The target is a TonB C-terminal domain-containing protein from Rheinheimera sp. SA_1.

Target sequence: MLTVSIFTVSACHSIDATQSAANSNIQYLDLSEPAKKSLFENYWQVKYRKEPRYPRAAALNGISGCTELAVGINTEGKVSHYKVIKSYPAGVFDQNAIEAILAWRYTPTATNQNLQPVLTTLQLDFMVSDVKNSAEATAICTKTNTSAVGSGV

Starting minibinder sequence: MLILIIFVKDDEAIKELIKIIKGSGYSDVRPVPYEDDPIIYIYASSKEEAQYLIDYIKNNAPDLEEEIEGIKVRFTV

A model of the two together, with the target as the first chain:
């Protein structure tokens, strides 16, 4: 008498909530979950990283913070889609972060000969000397469950 | 890596400041070419190097002090 194996779900789903950066023609491999973010290094590596501009008023007033983005890397190694998923202070750094990531360029790794488009997350930190909101910026901008992934890609 | 950010009032001061900074022998200087926001970025490998450059600018560009709105050190990951 054979028992039927349970048909258990496995690895390929978890794209239901984000709507995959809300764009049409690119099927991204979703690596944005914390458990999957280290897999990004199997597909793309940064070739050029434009430093985001620091907003003048924020810098002169000693304001630090961060923007976290969900980003889609297309077959050309460019950011084709983005969504702000964390912003502190609210709205202060987002445009400068977006401007920078749109200029970033990636090259495929040796294990990505198919040029697989991927979805990941990145956090861009804006930390300046003589900061006036240091404790709050540190508490909010270092609370991600993985400090190693998004900022390095 | 650290970025020394120099906020400048106008574009003409930028050209002169870059010339002076390059006279220190340090050549990793990038003006940010945003027409309504004149800024100089200098990539530094340490706080000590950033402070040296701050001091060098103060000592070698005293006539430009009024053109500098601020000097900040930015930390990158």
């Amino acid at each position: 008498m054979l028992t039927v194996s349970i048909f258990t779900v496995s690895a390929c789903h978890s794209i239901d909530a984000t709507q995959s950066a809300a764009n049409s023609n690119i099927q991204y491999l979703d690596l944005s979950e914390p458990a999957k973010k280290s897999l990004f290094e199997n597909y793309w590596q940064v070739k050029y990283r434009k430093e985001p501009r620091y907003p003048r008023a924020a810098a002169l007033n000693g304001i630090s913070g961060c923007t976290e983005l969900a980003v889609g890397i297309n077959t050309e190694g460019k950011v084709s889609h983005y969504k702000v998923i964390k912003s502190y202070p609210a709205g202060v750094f987002d445009q400068n972060a977006i401007e920078a990531i749109l200029a970033w360029r990636y090259t495929p790794t040796a294990t990505n000969q198919n040029l697989q488009p991927v979805l990941t997350t990145l956090q861009l930190d804006f930390m300046v000397s003589d900061v006036k909101n240091s404790a709050e910026a540190t508490a909010i901008c270092t609370k991600t469950n993985t400090s190693a992934v998004g900022s390095g890609v | 890596m650290l970025i020394l950010i120099i906020f400048v009032k106008d574009d003409e001061a930028i050209k002169e400041l870059i010339k002076i900074i390059k006279g220190s022998g340090y050549s990793d200087v990038r003006p940010v070419p945003y027409e309504d926001d004149p800024i100089i970025y200098i990539y530094a490998s340490s706080k000590e190097e950033a402070q040296y450059l701050i001091d060098y600018i103060k000592n070698n560009a005293p006539d430009l002090e009024e053109e500098i709105e601020g000097i900040k050190v930015r930390f990158t990951v």

All structures and effects on binding described here are computed, and none has been tested experimentally.

## Trial 1: E69D/V73I

With E69D/V73I, the binder is predicted to bind about as well as the starting design, which remains the running best. Both positions lie on the binder's fourth strand. The shorter aspartate keeps the salt bridge to target R56. Position 73 hydrogen bonds to target S129 through its backbone, which isoleucine offers just as valine does. A few contacts shift elsewhere without a clear net effect.

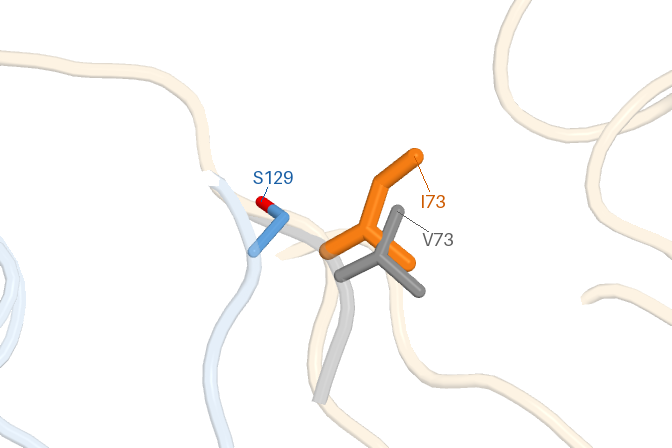
V73I beside target S129, with the old side chain in gray, the new one in orange and target residues in blue. These views use one predicted model apiece and draw its polar contacts as dashes; the text follows the consensus of the predictions, so the two can differ.

## Trial 2: F7H/K72R

F7H/K72R is predicted to impair binding and is set aside. In the running best, F7 on the first strand lies against target R56, A59 and L60, while K72 on the fourth touches target A59 and V128 and forms a salt bridge with D130. The variant cannot be placed reliably, so its contacts are unknown. Histidine may be too polar for that largely hydrophobic helical patch, but the arginine could also be responsible.

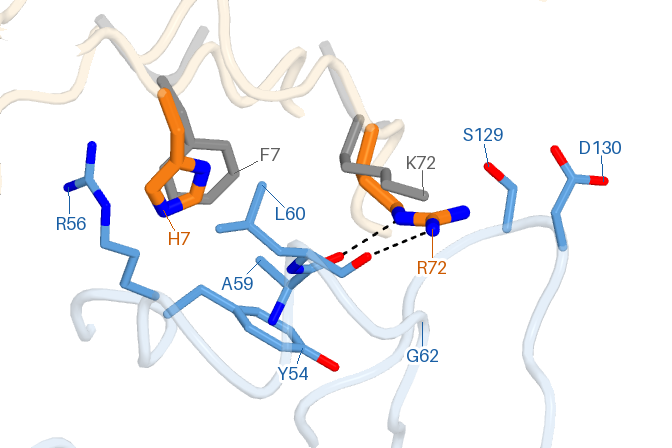
F7H and K72R, with target residues including R56, A59, L60 and D130.

## Trial 3: V32S/R74M

The modelled interaction gets weaker with V32S/R74M, so neither mutation is kept. Serine on the second strand loses the contact V32 made with target R53. On the fourth strand, R74 lay along target E51, P52 and Y54, forming a salt bridge with E51 and a hydrogen bond to the P52 backbone. Methionine retains only the Y54 packing. Losing those polar interactions is a plausible cost, though it cannot be separated from the loss at 32.

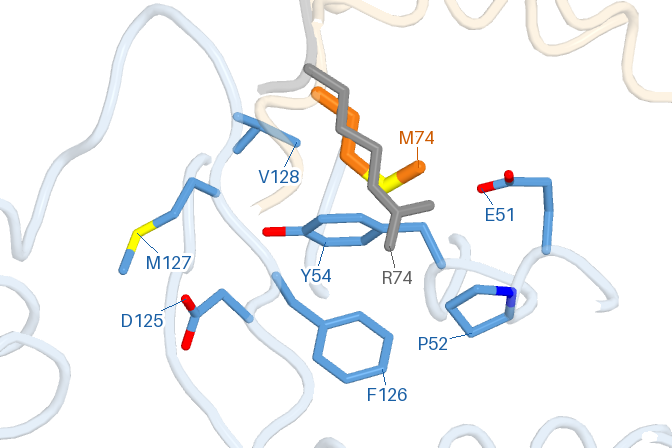
R74M, with target residues including E51, P52 and Y54.

## Trial 4: I3L/P38V

The I3L/P38V variant is predicted to bind much worse and is dropped. I3, on the first strand, rests against target E51, and the loop residue P38 hydrogen bonds through its backbone to target R56. No dependable binding mode emerges for the variant. Valine has the same backbone carbonyl, so proline's value may lie in holding the loop in shape, although the change in branching at position 3 could matter too.

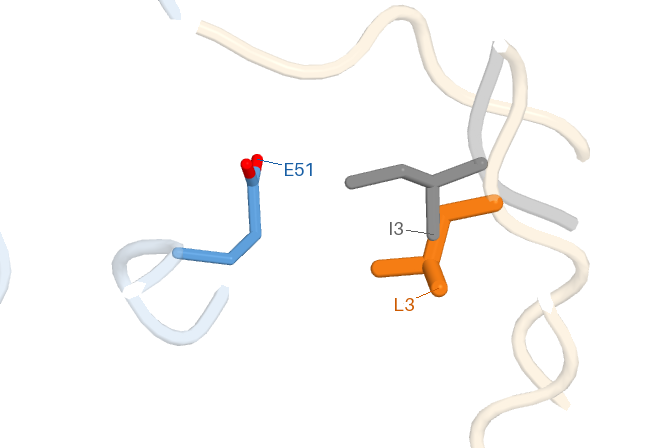
I3L next to target E51.

## Trial 5: K72E/R74Q

Combining K72E and R74Q weakens the modelled interaction, and the starting design stands. Both fourth-strand residues had acidic partners on the target, D130 for K72 and E51 for R74. Glutamate reverses one charge and glutamine removes the other, which probably suits these partners poorly. The variant's position on the target is too uncertain to confirm this.

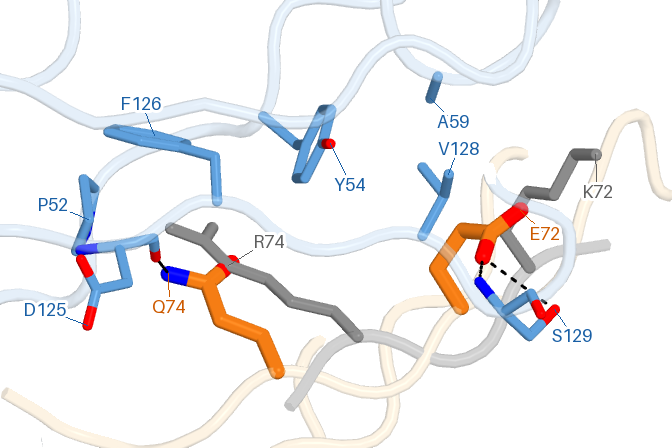
K72E and R74Q, with target residues including P52, Y54, A59 and V128.

## Trial 6: D11P

D11P leaves predicted binding essentially unchanged and is not carried forward. Position 11 is in the binder's first helix, and neither side chain makes a lasting contact with the target. Binder I39 picks up some packing against target R53, without apparent benefit.

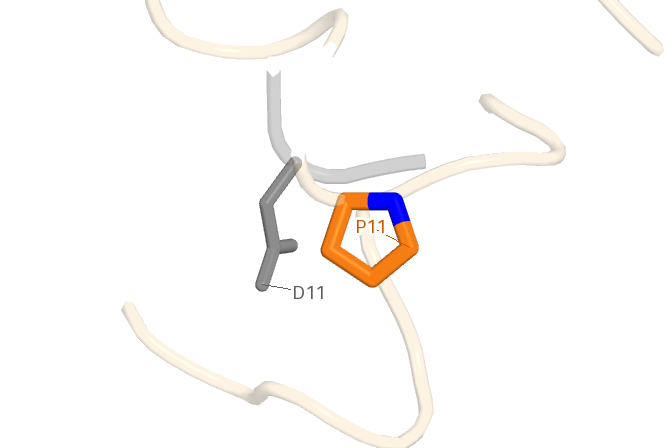
D11P, with no target residue near enough to be drawn.

## Trial 7: F7H/V73K

Together, F7H and V73K are predicted to impair binding severely, and both are discarded. They alter the ring that covers target R56, A59 and L60 and the strand residue that pairs with target S129. The variant has no trustworthy placement. A second loss involving F7H adds to the suspicion that this patch needs a hydrophobic partner. Lysine also favors a strand less than valine does, so the blame may be shared.

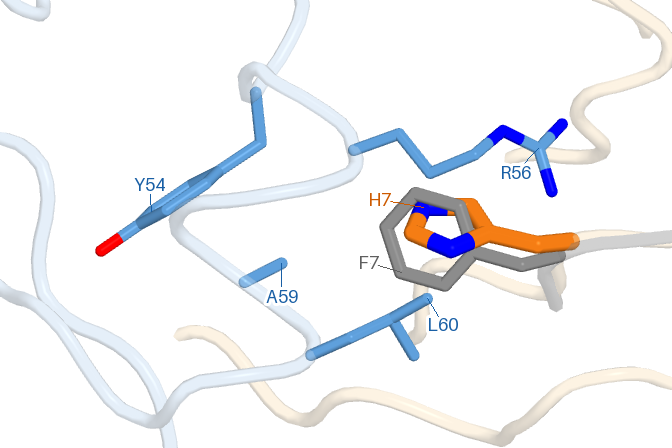
F7H near target Y54, R56, A59 and L60, with the variant laid onto the earlier design's pose.

## Trial 8: I39R

I39R is predicted to improve binding and becomes the running best. The isoleucine, on the third strand, only grazed target Y54 and R56. Arginine packs against target R53 and hydrogen bonds to the backbone of Y54, while binder Y41 gives up its bonds to the backbone of target P52 and Y54. Binder I5 also leaves target Y54, and binder K72 gains target L60.

The new positive charge sits close to target R56, which would ordinarily be unfavorable. The likely explanation is that a long side chain with a hydrogen-bonding tip gains more here than the repulsion costs.

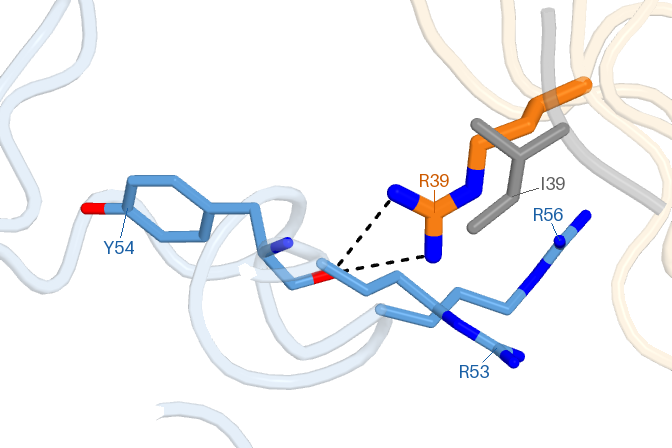
I39R among target R53, Y54 and R56.

## Trial 9: V8W/K9D

With V8W/K9D the modelled interaction gets much weaker, and the I39R design stays ahead. V8, on the first strand, hydrogen bonds through its backbone to target R56, whereas tryptophan hardly reaches that residue. In the following loop, K9 only brushed R56, and aspartate makes no persistent contact despite its complementary charge. The bulky tryptophan may displace the backbone, though it is not tested alone.

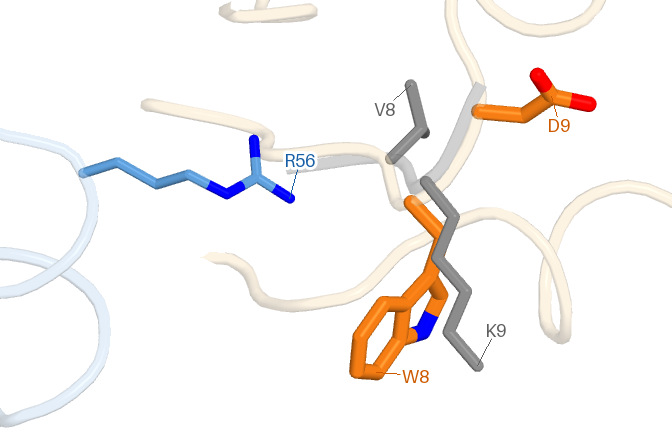
V8W and K9D near target R56.

## Trial 10: F7E/T76W

F7E/T76W brings a large drop in predicted binding and is not retained. Glutamate puts a charge where the binder's ring met target R56, A59 and L60. Tryptophan adds bulk at a fourth-strand position that only skimmed target E51 and V153. The model finds no convincing arrangement for the complex. Either mutation could be at fault, but the chance of pairing glutamate with R56 does not rescue the design.

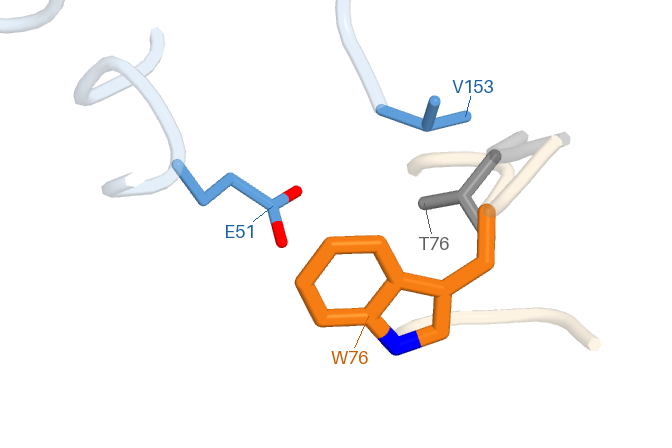
T76W near target E51 and V153, with the variant laid onto the earlier design's pose.

## Trial 11: K72N

On its own, K72N is predicted to bind far worse, so the lysine stays. In the running best it lies across target A59 and L60. Asparagine touches A59 and V128 and adds a hydrogen bond to the A59 backbone, but loses L60. This suggests that lysine's long aliphatic stem, its charge or both are worth more than the added bond. The contacts alone do not explain so large a drop.

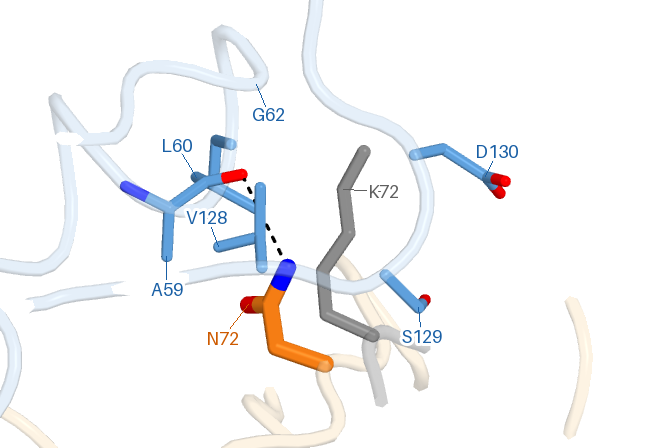
K72N, with target residues including A59, L60 and V128.

## Trial 12: E69D/V77N

The modelled interaction gets stronger with E69D/V77N, and both mutations join I39R in the running best. Position 69 keeps its salt bridge to target R56, and binder R39 no longer sits close to that residue's positive charge. The bigger change is at the binder's C-terminus, where valine made only glancing contact with target V153. Asparagine packs against target L124 and D125 and forms hydrogen bonds with E51 and the D125 backbone. Since E69D brought no gain in trial 1, V77N is the likelier contributor, though neither is isolated.

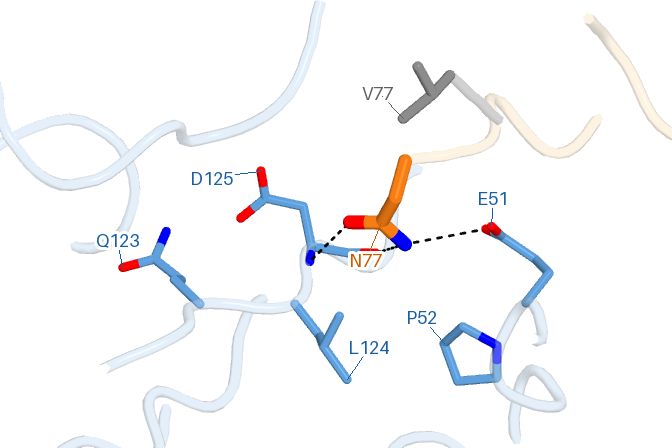
V77N near target E51, L124 and D125, with the old binder laid onto the new pose.

## Trial 13: K72Y/N77R

Predicted binding is much worse for K72Y/N77R, which is set aside. Tyrosine keeps the contacts with target A59 and L60 and adds V128, but binder F7 loses L60 and binder D37 stops packing against target R56. At the C-terminus, arginine trades asparagine's packing and hydrogen bonds for a salt bridge with target D125. The tyrosine may disturb its neighbors on the helical patch, or the arginine may be too long. Whichever it is, the new contacts do not compensate.

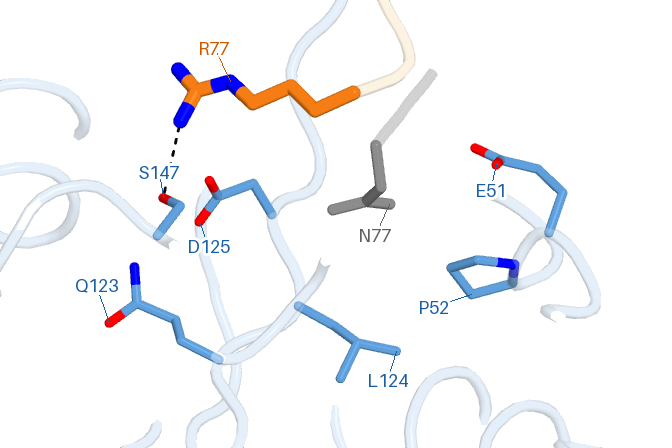
N77R, with target residues including E51, L124 and D125.

## Trial 14: K9N/D69E

K9N/D69E makes no appreciable difference to predicted binding, and the running best is unchanged. Loop position 9 stays at the fringe of target R56. Glutamate at 69 keeps the salt bridge to R56 and also reaches target L60, while binder R39 again comes near the charge of R56. As in trial 1, either acidic residue seems to serve at 69.

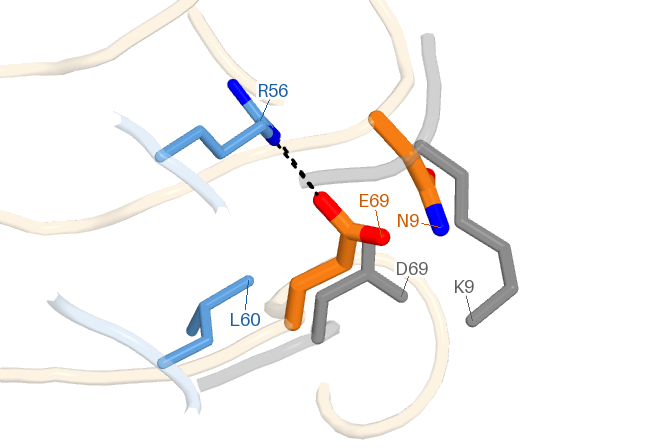
K9N and D69E near target R56 and L60.

## Trial 15: Y34D/V73I

Y34D/V73I is predicted to bind better, and both mutations are carried into the running best. Aspartate at loop position 34 largely gives up tyrosine's packing on target R53, but nearby binder D37 gains a backbone hydrogen bond to that arginine. A more acidic loop may suit this basic stretch of the target. I73 keeps its backbone bonds to target S129 and now packs against it, as does binder F75.

Binder N77 loses its hydrogen bonds to target E51 and D125, so these appear dispensable. V73I gave no gain in trial 1, but the background differs here and the credit cannot be divided.

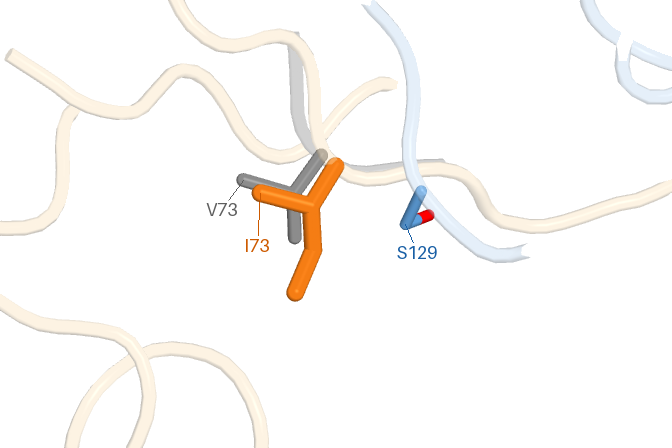
V73I beside target S129.

## Trial 16: F75Y

Introducing F75Y weakens the modelled interaction, and phenylalanine is kept. Both fourth-strand residues pair with the backbone of target M127 and pack against M127, V128 and S129. The only contact lost is the packing of binder I73 on S129. The added hydroxyl may be awkward to accommodate, but such similar contacts leave the cause uncertain.

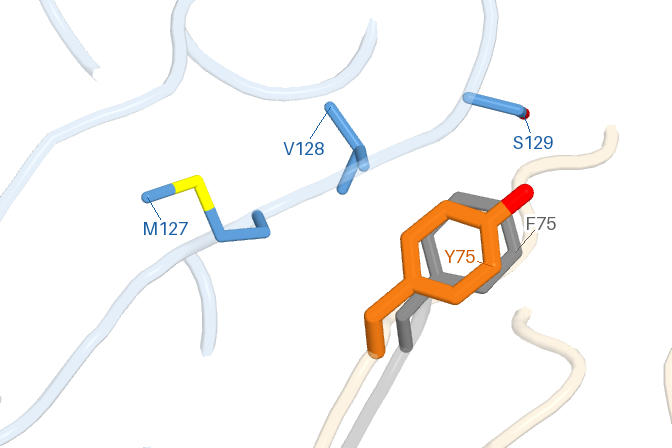
F75Y against target M127, V128 and S129.

## What the target wants from a binder

The best design overall comes from trial 15 and carries Y34D/I39R/E69D/V73I/V77N. It is predicted to bind far better than the start, with a confidently modelled interface.

Final sequence: MLILIIFVKDDEAIKELIKIIKGSGYSDVRPVPDEDDPRIYIYASSKEEAQYLIDYIKNNAPDLEEEIDGIKIRFTN

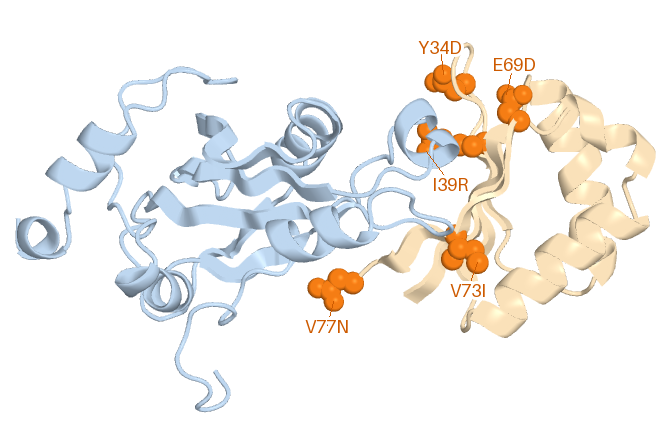
The final complex, with the target in pale blue, the binder in pale orange and side chains that differ from the start as orange spheres.

The predictions favor a binder strand that pairs with target M127 and S129, with valine or isoleucine at binder position 73 and phenylalanine at 75. Beside it, the target's A59 and L60 are best covered by the ring of binder F7 and the long stem of K72.

Around target R53 and R56, the models favor the acidic binder D37, which forms salt bridges with both, and either acid at 69 to pair with R56. Backbone bonds from binder V8 and P38 also hold R56. Charge matching is not the whole story, since binder R39 helps despite its basic neighbors, probably by packing on target R53 and bonding to the Y54 backbone. Binder R74 supplies the partner for target E51 and reaches the P52 backbone. D34 and N77 belong to the preferred design, though their separate contributions are unresolved.

The clearest changes to avoid are K72N and F75Y, each predicted to impair binding alone. Polar residues at 7, tryptophan at 8 or 76, and loss of P38 or R74 also look unfavorable, but that evidence comes only from paired mutations.